Designing a minibinder against a basic helical face of a DUF2218 domain

The target is a DUF2218 domain-containing protein from Actinomycetaceae, and the site is a chemical puzzle. Its surface is crowded with arginine and lysine, carried mostly on helices, with a histidine, some glutamines and only a few greasy or aromatic patches between them. Acidic side chains are an obvious answer to so much positive charge, but charged groups must give up water to pair, and long basic side chains are mobile. A binder therefore also has to find places where it can make close, shape-matched contact. The binder is a 73-residue helical minibinder. Nothing here has been measured: the structures are models, and every reported effect rests on how a structure prediction model scores the interface.

Target sequence: MESVAVVATDRAERYGKQLVGHMSRKISGEWTGQSGYLDFNGRGRVELSAGADALKLELTSDDSETERLEEIVGVHLARFGSKDGMSVAWNRKSSEAGTVQGPYSEEDMKAFAEARKARQKA
Starting binder sequence: SEEERRRRRRERLLPTLEYLLPVYEAEPGGDAEEIRQAIEELRSAEDDEDFEMLYNYYYYAYGVEAEEYLREQ

Folding the sequences together gives this model.
């Protein structure tokens, strides 16, 4: 499956660098200049490219992984950009509807923290 | 001022995480690795704007929790 998100922002390079830097501690990834990638252990790969007005995300994945990888990338990015009202909307090459993450309010960010605490105690 | 108060809260996040780290290391299944990563990222922030993005990302996860824990001590 191929899925693309074009995330409107005038801070695309900074968000791309931050997202890849954060996630590359857990999975393979690298940010250089105005582009980078994240590789999800061979199940999918996101290419990231920063423009003046947008961060472009190009996901290629196994069909069964597409929804989850869209969510993983989109949730992390929209959380970094929550104060800017960032929204990540995926457009799949197929006729299937892509997922949407964000924008996240302060209450949404608190809910993420509560969900994390519940998983730790479980 | 309001700006100074926010700055002091931001400056307290890293020390608070450093305080919590040994608590989470002592707990089976604790989330110590994420706290270590947060500390490394905040210490490595190249400028104030990078720090603000990391602060916004981590504050709701750990800053609020840490303040509640310390208040209850």
């Amino acid at each position: 499956m191929e899925s693309v998100a074009v995330v409107a922002t005038d801070r695309a390079e900074r968000y791309g660098k931050q997202l890849v830097g954060h996630m590359s501690r857990k999975i393979s990834g690298e940010w250089t200049g105005q582009s980078g990638y994240l590789d999800f252990n061979g199940r999918g790969r996101v290419e990231l490219s920063a423009g003046a007005d947008a961060l472009k995300l190009e996901l290629t994945s196994d069909d069964s992984e597409t929804e989850r990888l869209e969510e993983i990338v989109g949730v992390h990015l929209a959380r970094f950009g929550s104060k800017d009202g960032m929204s990540v909307a995926w457009n799949r090459k197929s006729s299937e509807a892509g997922t949407v993450q964000g924008p996240y309010s302060e209450e949404d960010m608190k809910a993420f923290a509560e969900a994390r605490k519940a998983r730790q105690k479980a | 001022s309001e700006e100074e108060r926010r700055r002091r809260r931001r400056e307290r996040l890293l020390p608070t995480l450093e305080y919590l780290l040994p608590v989470y290391e002592a707990e089976p299944g604790g989330d110590a690795e994420e706290i270590r990563q947060a500390i490394e990222e905040l210490r490595s922030a190249e400028d104030d704007e990078d720090f603000e993005m990391l602060y916004n990302y981590y504050y709701y996860a750990y800053g609020v929790e840490a303040e509640e824990y310390l208040r209850e001590q």

In the starting design, helices 2 and 3 of the binder and the loop between them face the target. Binder acids pair with target Arg11, Arg14, Lys17, Arg25 and Arg116, while binder Tyr57 and Tyr60 supply aromatic contact. This design is the current lead until a variant replaces it.

The first variant combines E49M and L54I, both on helix 3. Glu49 forms salt bridges with target Arg11 and Arg14; Leu54 lies against target Gln18. The pair is predicted to be neutral, and the lead stays. Met49 still touches both arginines, without the charge, and Ile54 keeps the Gln18 contact. Neighboring acids that also pair with Arg14 may cover for the lost one.

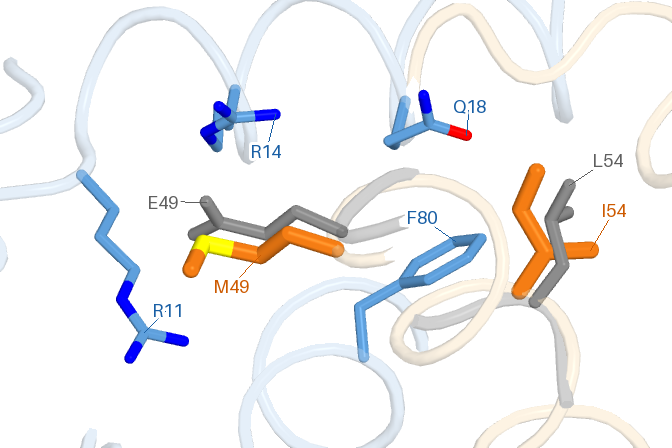
Close-up of E49M and L54I, with old side chains in gray, new ones in orange, and target Arg11, Arg14, Gln18 and Phe80 in blue. These views use one predicted model apiece and draw its polar contacts as dashes; some don't hold up in repeat predictions, and the text doesn't count them.

The next variant carries D31E and E40R on helix 2. Asp31 hydrogen-bonds to target Gln120, and Glu40 forms a salt bridge with target Arg25. Predicted binding is unchanged, so neither replacement is kept. Glu31 now pairs with target Arg116, whereas Arg40 sits beside Arg25 with like charge. The new salt bridge may offset that repulsion.

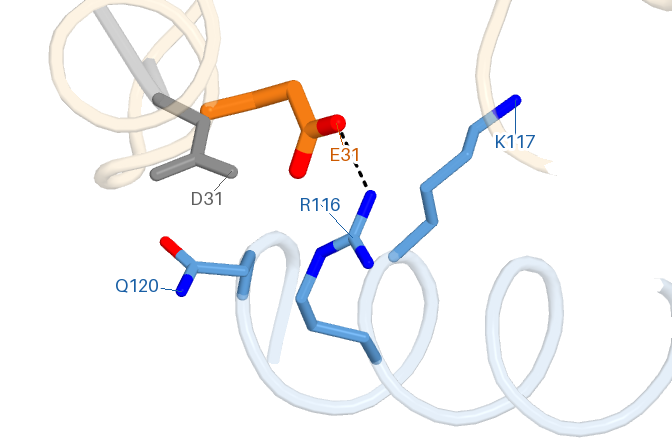
Close-up of D31E with target Arg116, Lys117 and Gln120.

E33D is tested alone. Glu33, on helix 2, has no lasting contact with the target in the current lead. The replacement is predicted to be tolerated, with no real change, and the lead stands. Asp33 makes no lasting contact either, which fits a swap that preserves charge away from the interface.

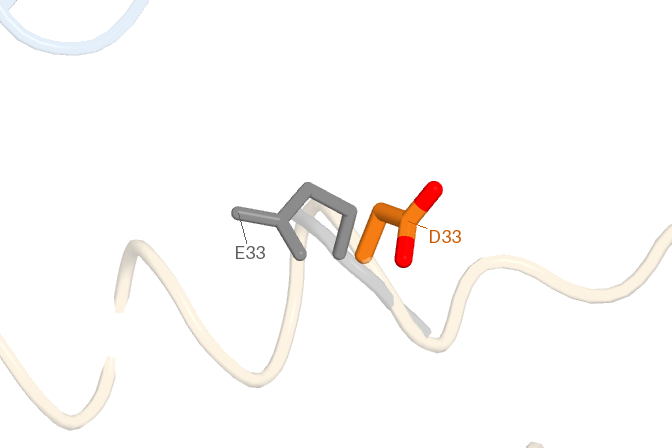
Close-up of E33D, where no target residue is near enough to be drawn.

E40D and E49T come together. Glu40 pairs with target Arg25 from helix 2, and Glu49 with target Arg11 and Arg14 from helix 3. The modelled interface neither improves nor deteriorates, and the lead is retained. Asp40 keeps its salt bridge; Thr49 only touches Arg14. As with Met49, other acids near Arg14 may make up for the missing charge.

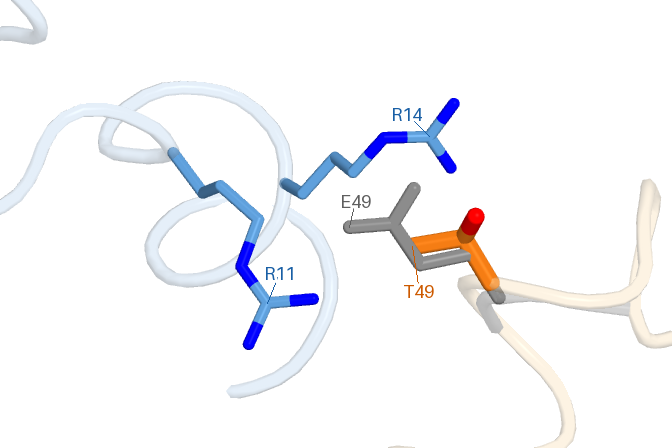
Close-up of E49T with target Arg11 and Arg14.

Y24I on helix 1 is paired with E41K on helix 2. Tyr24 has only marginal contact with target Gln120, while Glu41 hydrogen-bonds to target His22 and forms a salt bridge with target Arg25. Predicted binding is weaker, and the lead stays. The model gives no trustworthy placement, so new contacts cannot be read. Lysine at 41 would bring positive charge towards Arg25, a plausible cause, but the variant does not separate the two replacements.

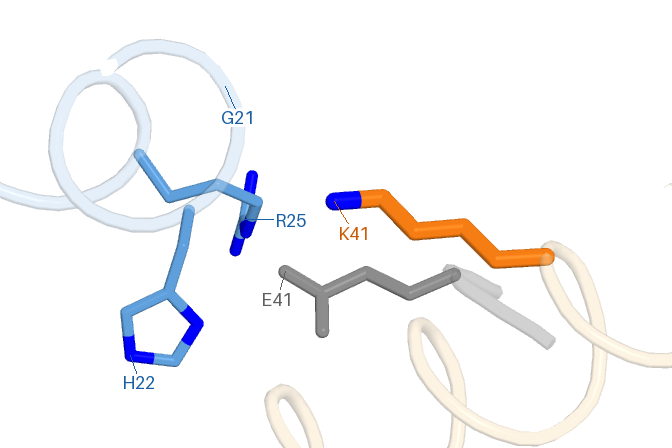
Close-up of E41K with target Gly21, His22 and Arg25.

Q37E changes one helix 2 residue. Gln37 hydrogen-bonds to both the side chain and the backbone of target His22, and rests against target Arg25. The replacement is predicted to be neutral and is not carried forward. Glu37 loses those hydrogen bonds and only grazes Arg25 and Lys26, while binder Glu34 gains a salt bridge with target Arg116. Added negative charge near a basic surface may compensate for the lost hydrogen bonds.

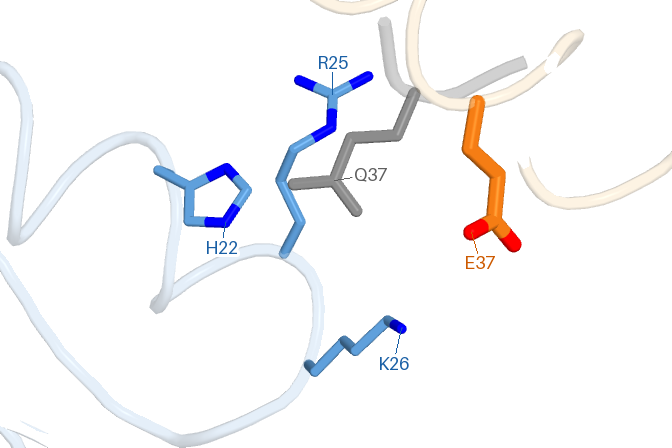
Close-up of Q37E with target His22, Arg25 and Lys26.

E46G, in the loop, is joined by A61H on helix 3. Glu46 pairs with target Lys17; Ala61 offers a backbone hydrogen bond to target Arg116. Together they are predicted to be tolerated, without a gain, and the lead remains. Gly46 touches nothing. His61 keeps the backbone bond, adds a hydrogen bond to target Arg79 and meets Arg79, Phe112 and Arg116. Those additions may balance the lost salt bridge.

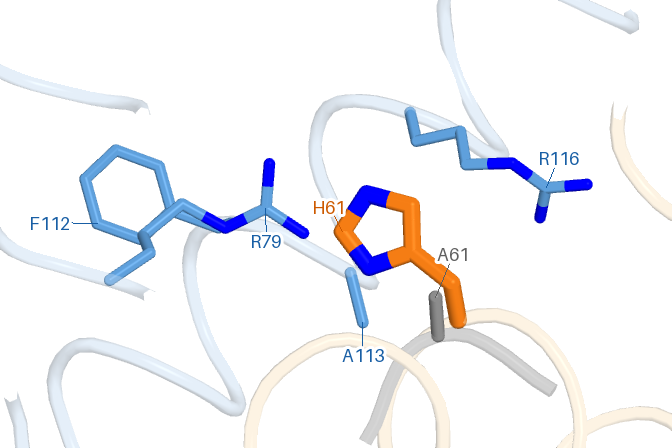
Close-up of A61H with target Arg79, Phe112, Ala113 and Arg116.

The following variant holds E41D on helix 2 and L54F on helix 3. Glu41 contacts target His22 and Arg25, and Leu54 contacts target Gln18. The pair is predicted to be deleterious, so the lead is unchanged. Again the binder's placement is too uncertain to describe new contacts. Phenylalanine may be too bulky at 54, though this variant alone cannot assign the loss.

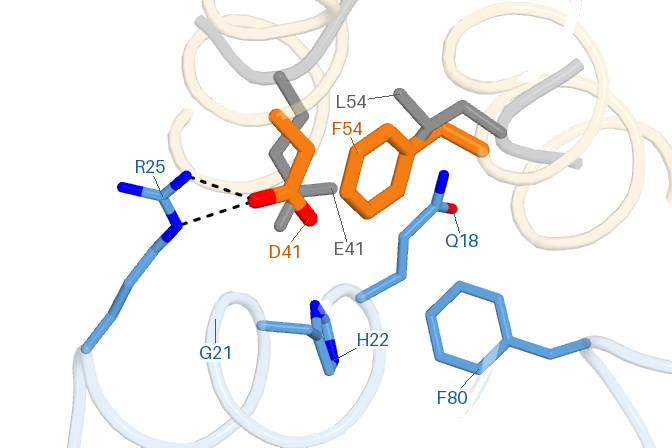
Close-up of E41D and L54F with target Gln18, Gly21, His22, Arg25 and Phe80.

E46D and E49D shorten two acids, one in the loop and one on helix 3. Glu46 pairs with target Lys17, and Glu49 with target Arg11 and Arg14. Predicted binding stays level, and the lead keeps both glutamates. Asp46 no longer holds a lasting contact; Asp49 retains Arg14 but not Arg11. The shorter side chains probably reach less far, yet the remaining acids seem sufficient.

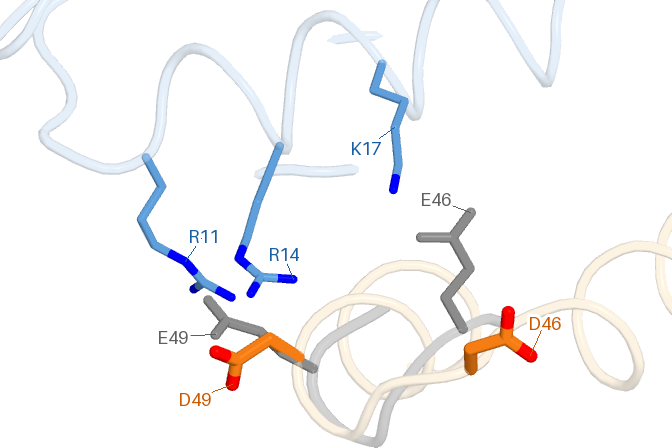
Close-up of E49D and E46D with target Arg11, Arg14 and Lys17.

D31M on helix 2 and D50W on helix 3 each replace an acid. Asp31 hydrogen-bonds to target Gln120, while Asp50 forms salt bridges with target Arg14 and Lys17. The modelled interface deteriorates, and the lead is kept. No reliable new contacts emerge. Losing two negative charges opposite a basic surface is a likely contributor, but the share of each replacement is unknown.

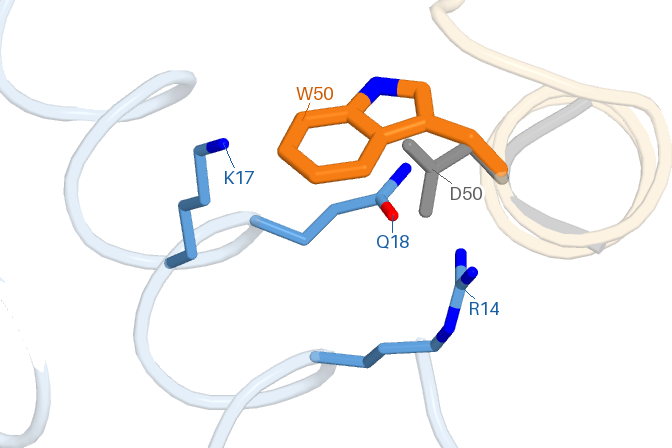
Close-up of D50W with target Arg14, Lys17 and Gln18.

E34L on helix 2 accompanies Y58F on helix 3. Glu34 lies at the edge of target Arg116, and Tyr58 hydrogen-bonds to target His22. The outcome is predicted to be neutral, leaving the lead as it was. Leu34 settles against Arg116, and Phe58 makes only slight contact with His22. Phenylalanine keeps the ring but loses the hydroxyl, so that hydrogen bond may matter little.

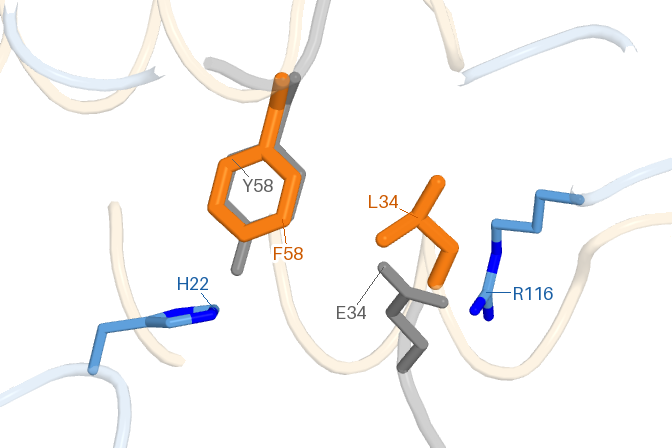
Close-up of E34L and Y58F with target His22 and Arg116.

M53F and E65Y put two aromatic residues on helix 3. Met53 lies across target Arg11, Arg14 and Tyr15; Glu65 pairs with target Arg116 and touches Lys117. The combination is predicted to be damaging, and the lead is retained. The model is unsure of the binder's position, so the new contacts stay unknown. A bulky, rigid ring at 53 may fit poorly, but Tyr65 could equally be responsible.

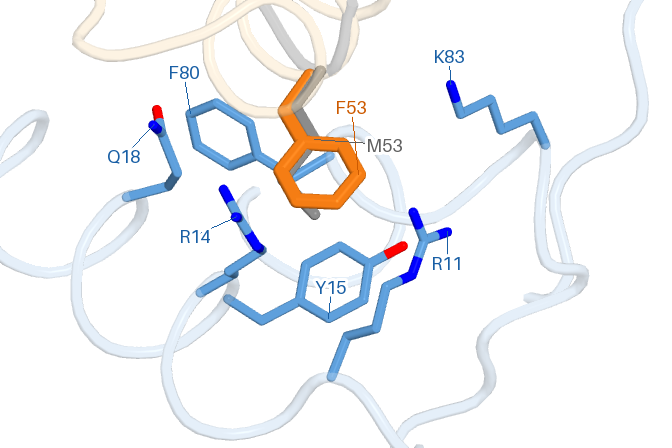
Close-up of M53F with target Arg11, Arg14, Tyr15, Gln18, Phe80 and Lys83.

Y24H on helix 1 is combined with E41D on helix 2. Tyr24 has a marginal contact with target Gln120, and Glu41 engages target His22 and Arg25. Predicted binding is about equal to the lead's, so the lead stays. His24 has no lasting contact, while Asp41 keeps the Arg25 salt bridge and loses His22. Preserved charge may explain the tolerance. It also makes L54F the likelier problem in the earlier variant with E41D, without proving it.

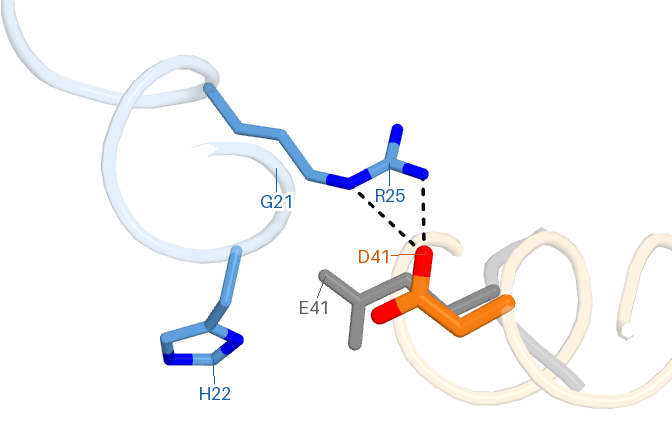
Close-up of E41D with target Gly21, His22 and Arg25.

D48P and E65A are both on helix 3. Asp48 has no lasting target contact, and Glu65 pairs with target Arg116 while touching Lys117. This variant is predicted to be tolerated but no better, and it is not adopted. Pro48 remains free of the target, and Ala65 only skims Lys117. Binder Asp31 gains a salt bridge with target Arg119, which may soften the loss of the acid at 65.

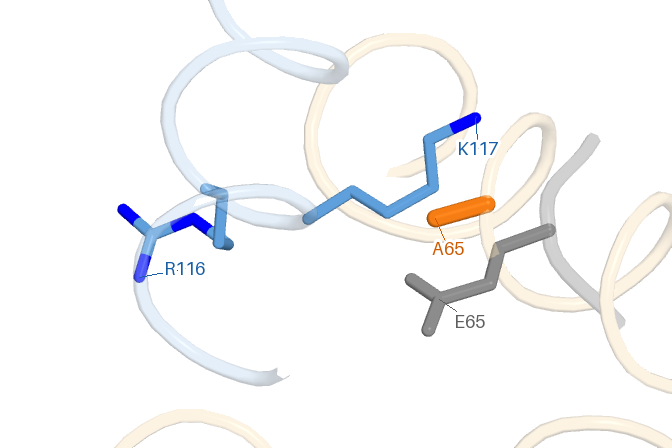
Close-up of E65A with target Arg116 and Lys117.

M53I and L54A alter adjacent helix 3 residues. Met53 covers target Arg11, Arg14 and Tyr15, and Leu54 meets target Gln18. Predicted binding is stronger, and both replacements enter the current lead. Ile53 keeps its earlier contacts and adds Gln18 and Phe80; Ala54 lies only lightly against those two residues. Binder Asn56 also gains a hydrogen bond to the backbone of Phe80. The smaller Ala54 may leave room for Ile53 to pack closely, though the two effects are not separated.

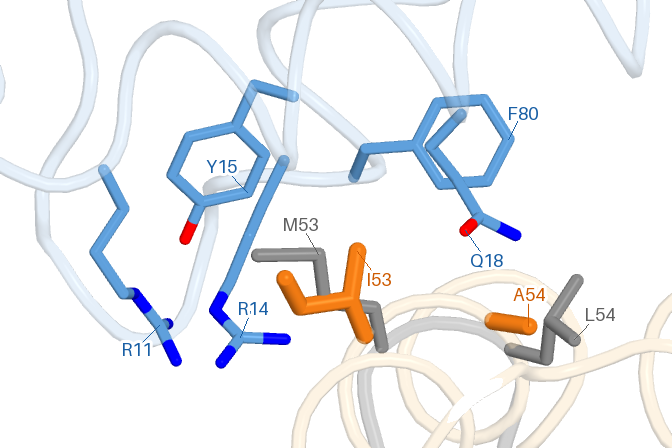
Close-up of M53I and L54A with target Arg11, Arg14, Tyr15, Gln18 and Phe80.

Y58W is made on that new lead. Tyr58, on helix 3, hydrogen-bonds to target His22. The modelled interface improves by a large margin, and Trp58 is carried forward. It gives up the hydrogen bond and stacks its bulk against His22 instead. Since Phe58 gave no gain in its own pairing, the larger aromatic surface of tryptophan is a more likely reason than aromaticity alone.

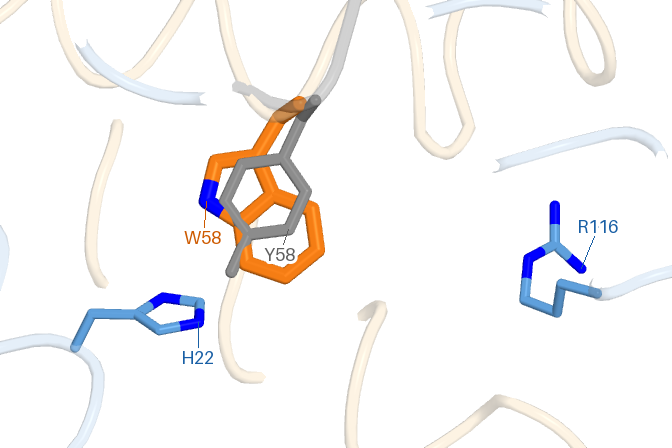
Close-up of Y58W with target His22 and Arg116.

R5E and R6A are on helix 1, where neither Arg5 nor Arg6 has a lasting target contact in the current lead. The pair is predicted to be advantageous, a plain gain, and both join the lead. Glu5 and Ala6 do not touch the target either, so direct contacts do not explain the result. Less positive charge on the binder may reduce long-range repulsion from the basic target.

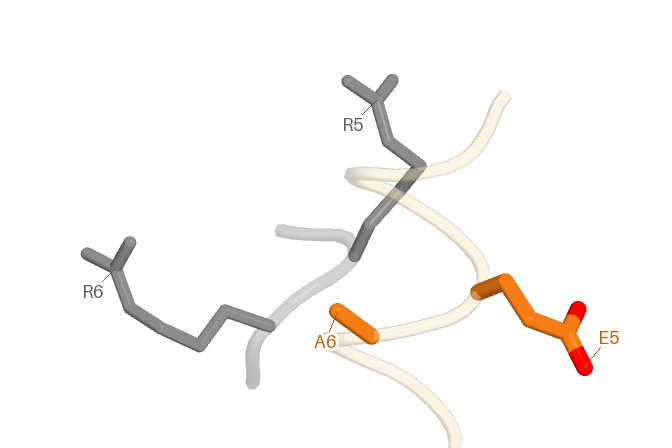
Close-up of R5E and R6A, with the old binder laid onto the new pose and no target residue near enough to be drawn.

E33D returns with E40D, both on helix 2. In the current lead, Glu33 and Glu40 each form a salt bridge with target Arg25. Their joint replacement is predicted to be neutral, and the glutamates stay. Asp40 keeps its salt bridge, but Asp33 has only slight contact. One well-placed acid may be enough for Arg25.

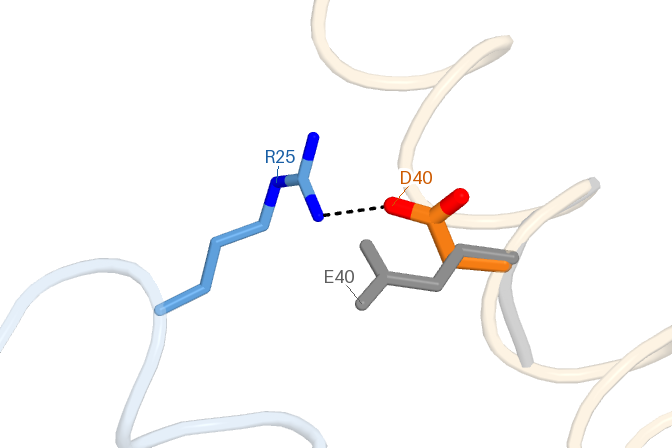
Close-up of E40D with target Arg25.

Y19F on helix 1 is tried with E33D on helix 2. Tyr19 is clear of the target, while Glu33 pairs with target Arg25. No meaningful change is predicted, and the lead is not replaced. Phe19 also makes no lasting contact, and Asp33 again loses its firm hold on Arg25. Glu40, still in place, may compensate.

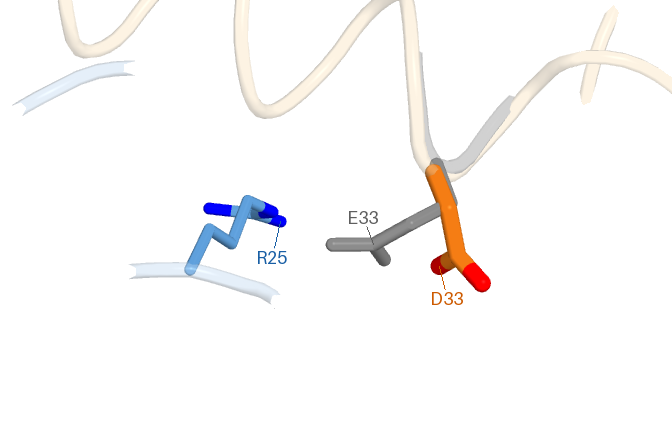
Close-up of E33D with target Arg25.

The overall best design is therefore the lead carrying R5E, R6A, M53I, L54A and Y58W, with a predicted interface far better than the starting one.

Best binder sequence: SEEEEARRRRERLLPTLEYLLPVYEAEPGGDAEEIRQAIEELRSAEDDEDFEIAYNYWYYAYGVEAEEYLREQ

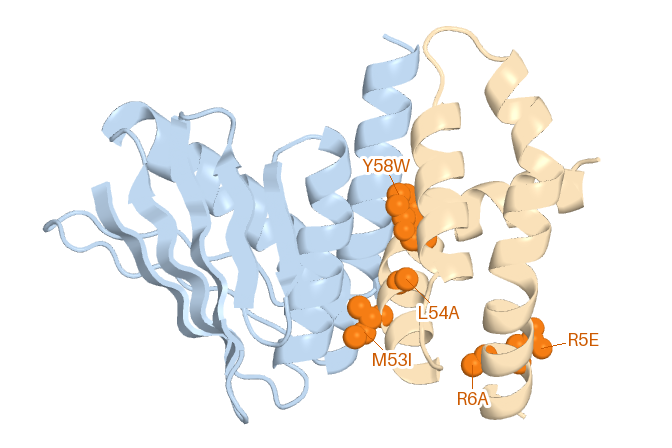
The whole complex, with the target in pale blue, the binder in pale orange, and side chains that differ from the start as orange spheres.

The predictions favor a binder that surrounds this basic face with acids and places compact or aromatic side chains where contact is close. At position 58, tryptophan against target His22 has the clearest support, because it was tested alone; tyrosine and phenylalanine give less. At 53 and 54, the favored combination is isoleucine beside alanine, reaching target Tyr15, Gln18 and Phe80. Phenylalanine at either position appears only in weaker variants, each with a second replacement, so avoiding it is sensible but not proven.

Acids at 31, 40, 41, 47, 49 and 50 suit the arginines and lysines opposite, but they are not equally demanding. Position 49 tolerates methionine, threonine and aspartate, and 40 accepts aspartate. At 41, aspartate can be tolerated, while lysine appears in a weaker variant. Replacing the acids at 31 and 50 together with methionine and tryptophan is also unfavorable. Single salt bridges at 33, 46 and 65 look replaceable in the combinations tried.

Gln37, Asn56, Tyr57 and Tyr60 supply hydrogen bonds or close contact in the best model. Gln37 tolerates glutamate; the other three were not varied, so their importance is inferred from contacts alone. Away from the interface, the predictions favor removing the positive charge at 5 and 6, although the separate contributions remain unknown.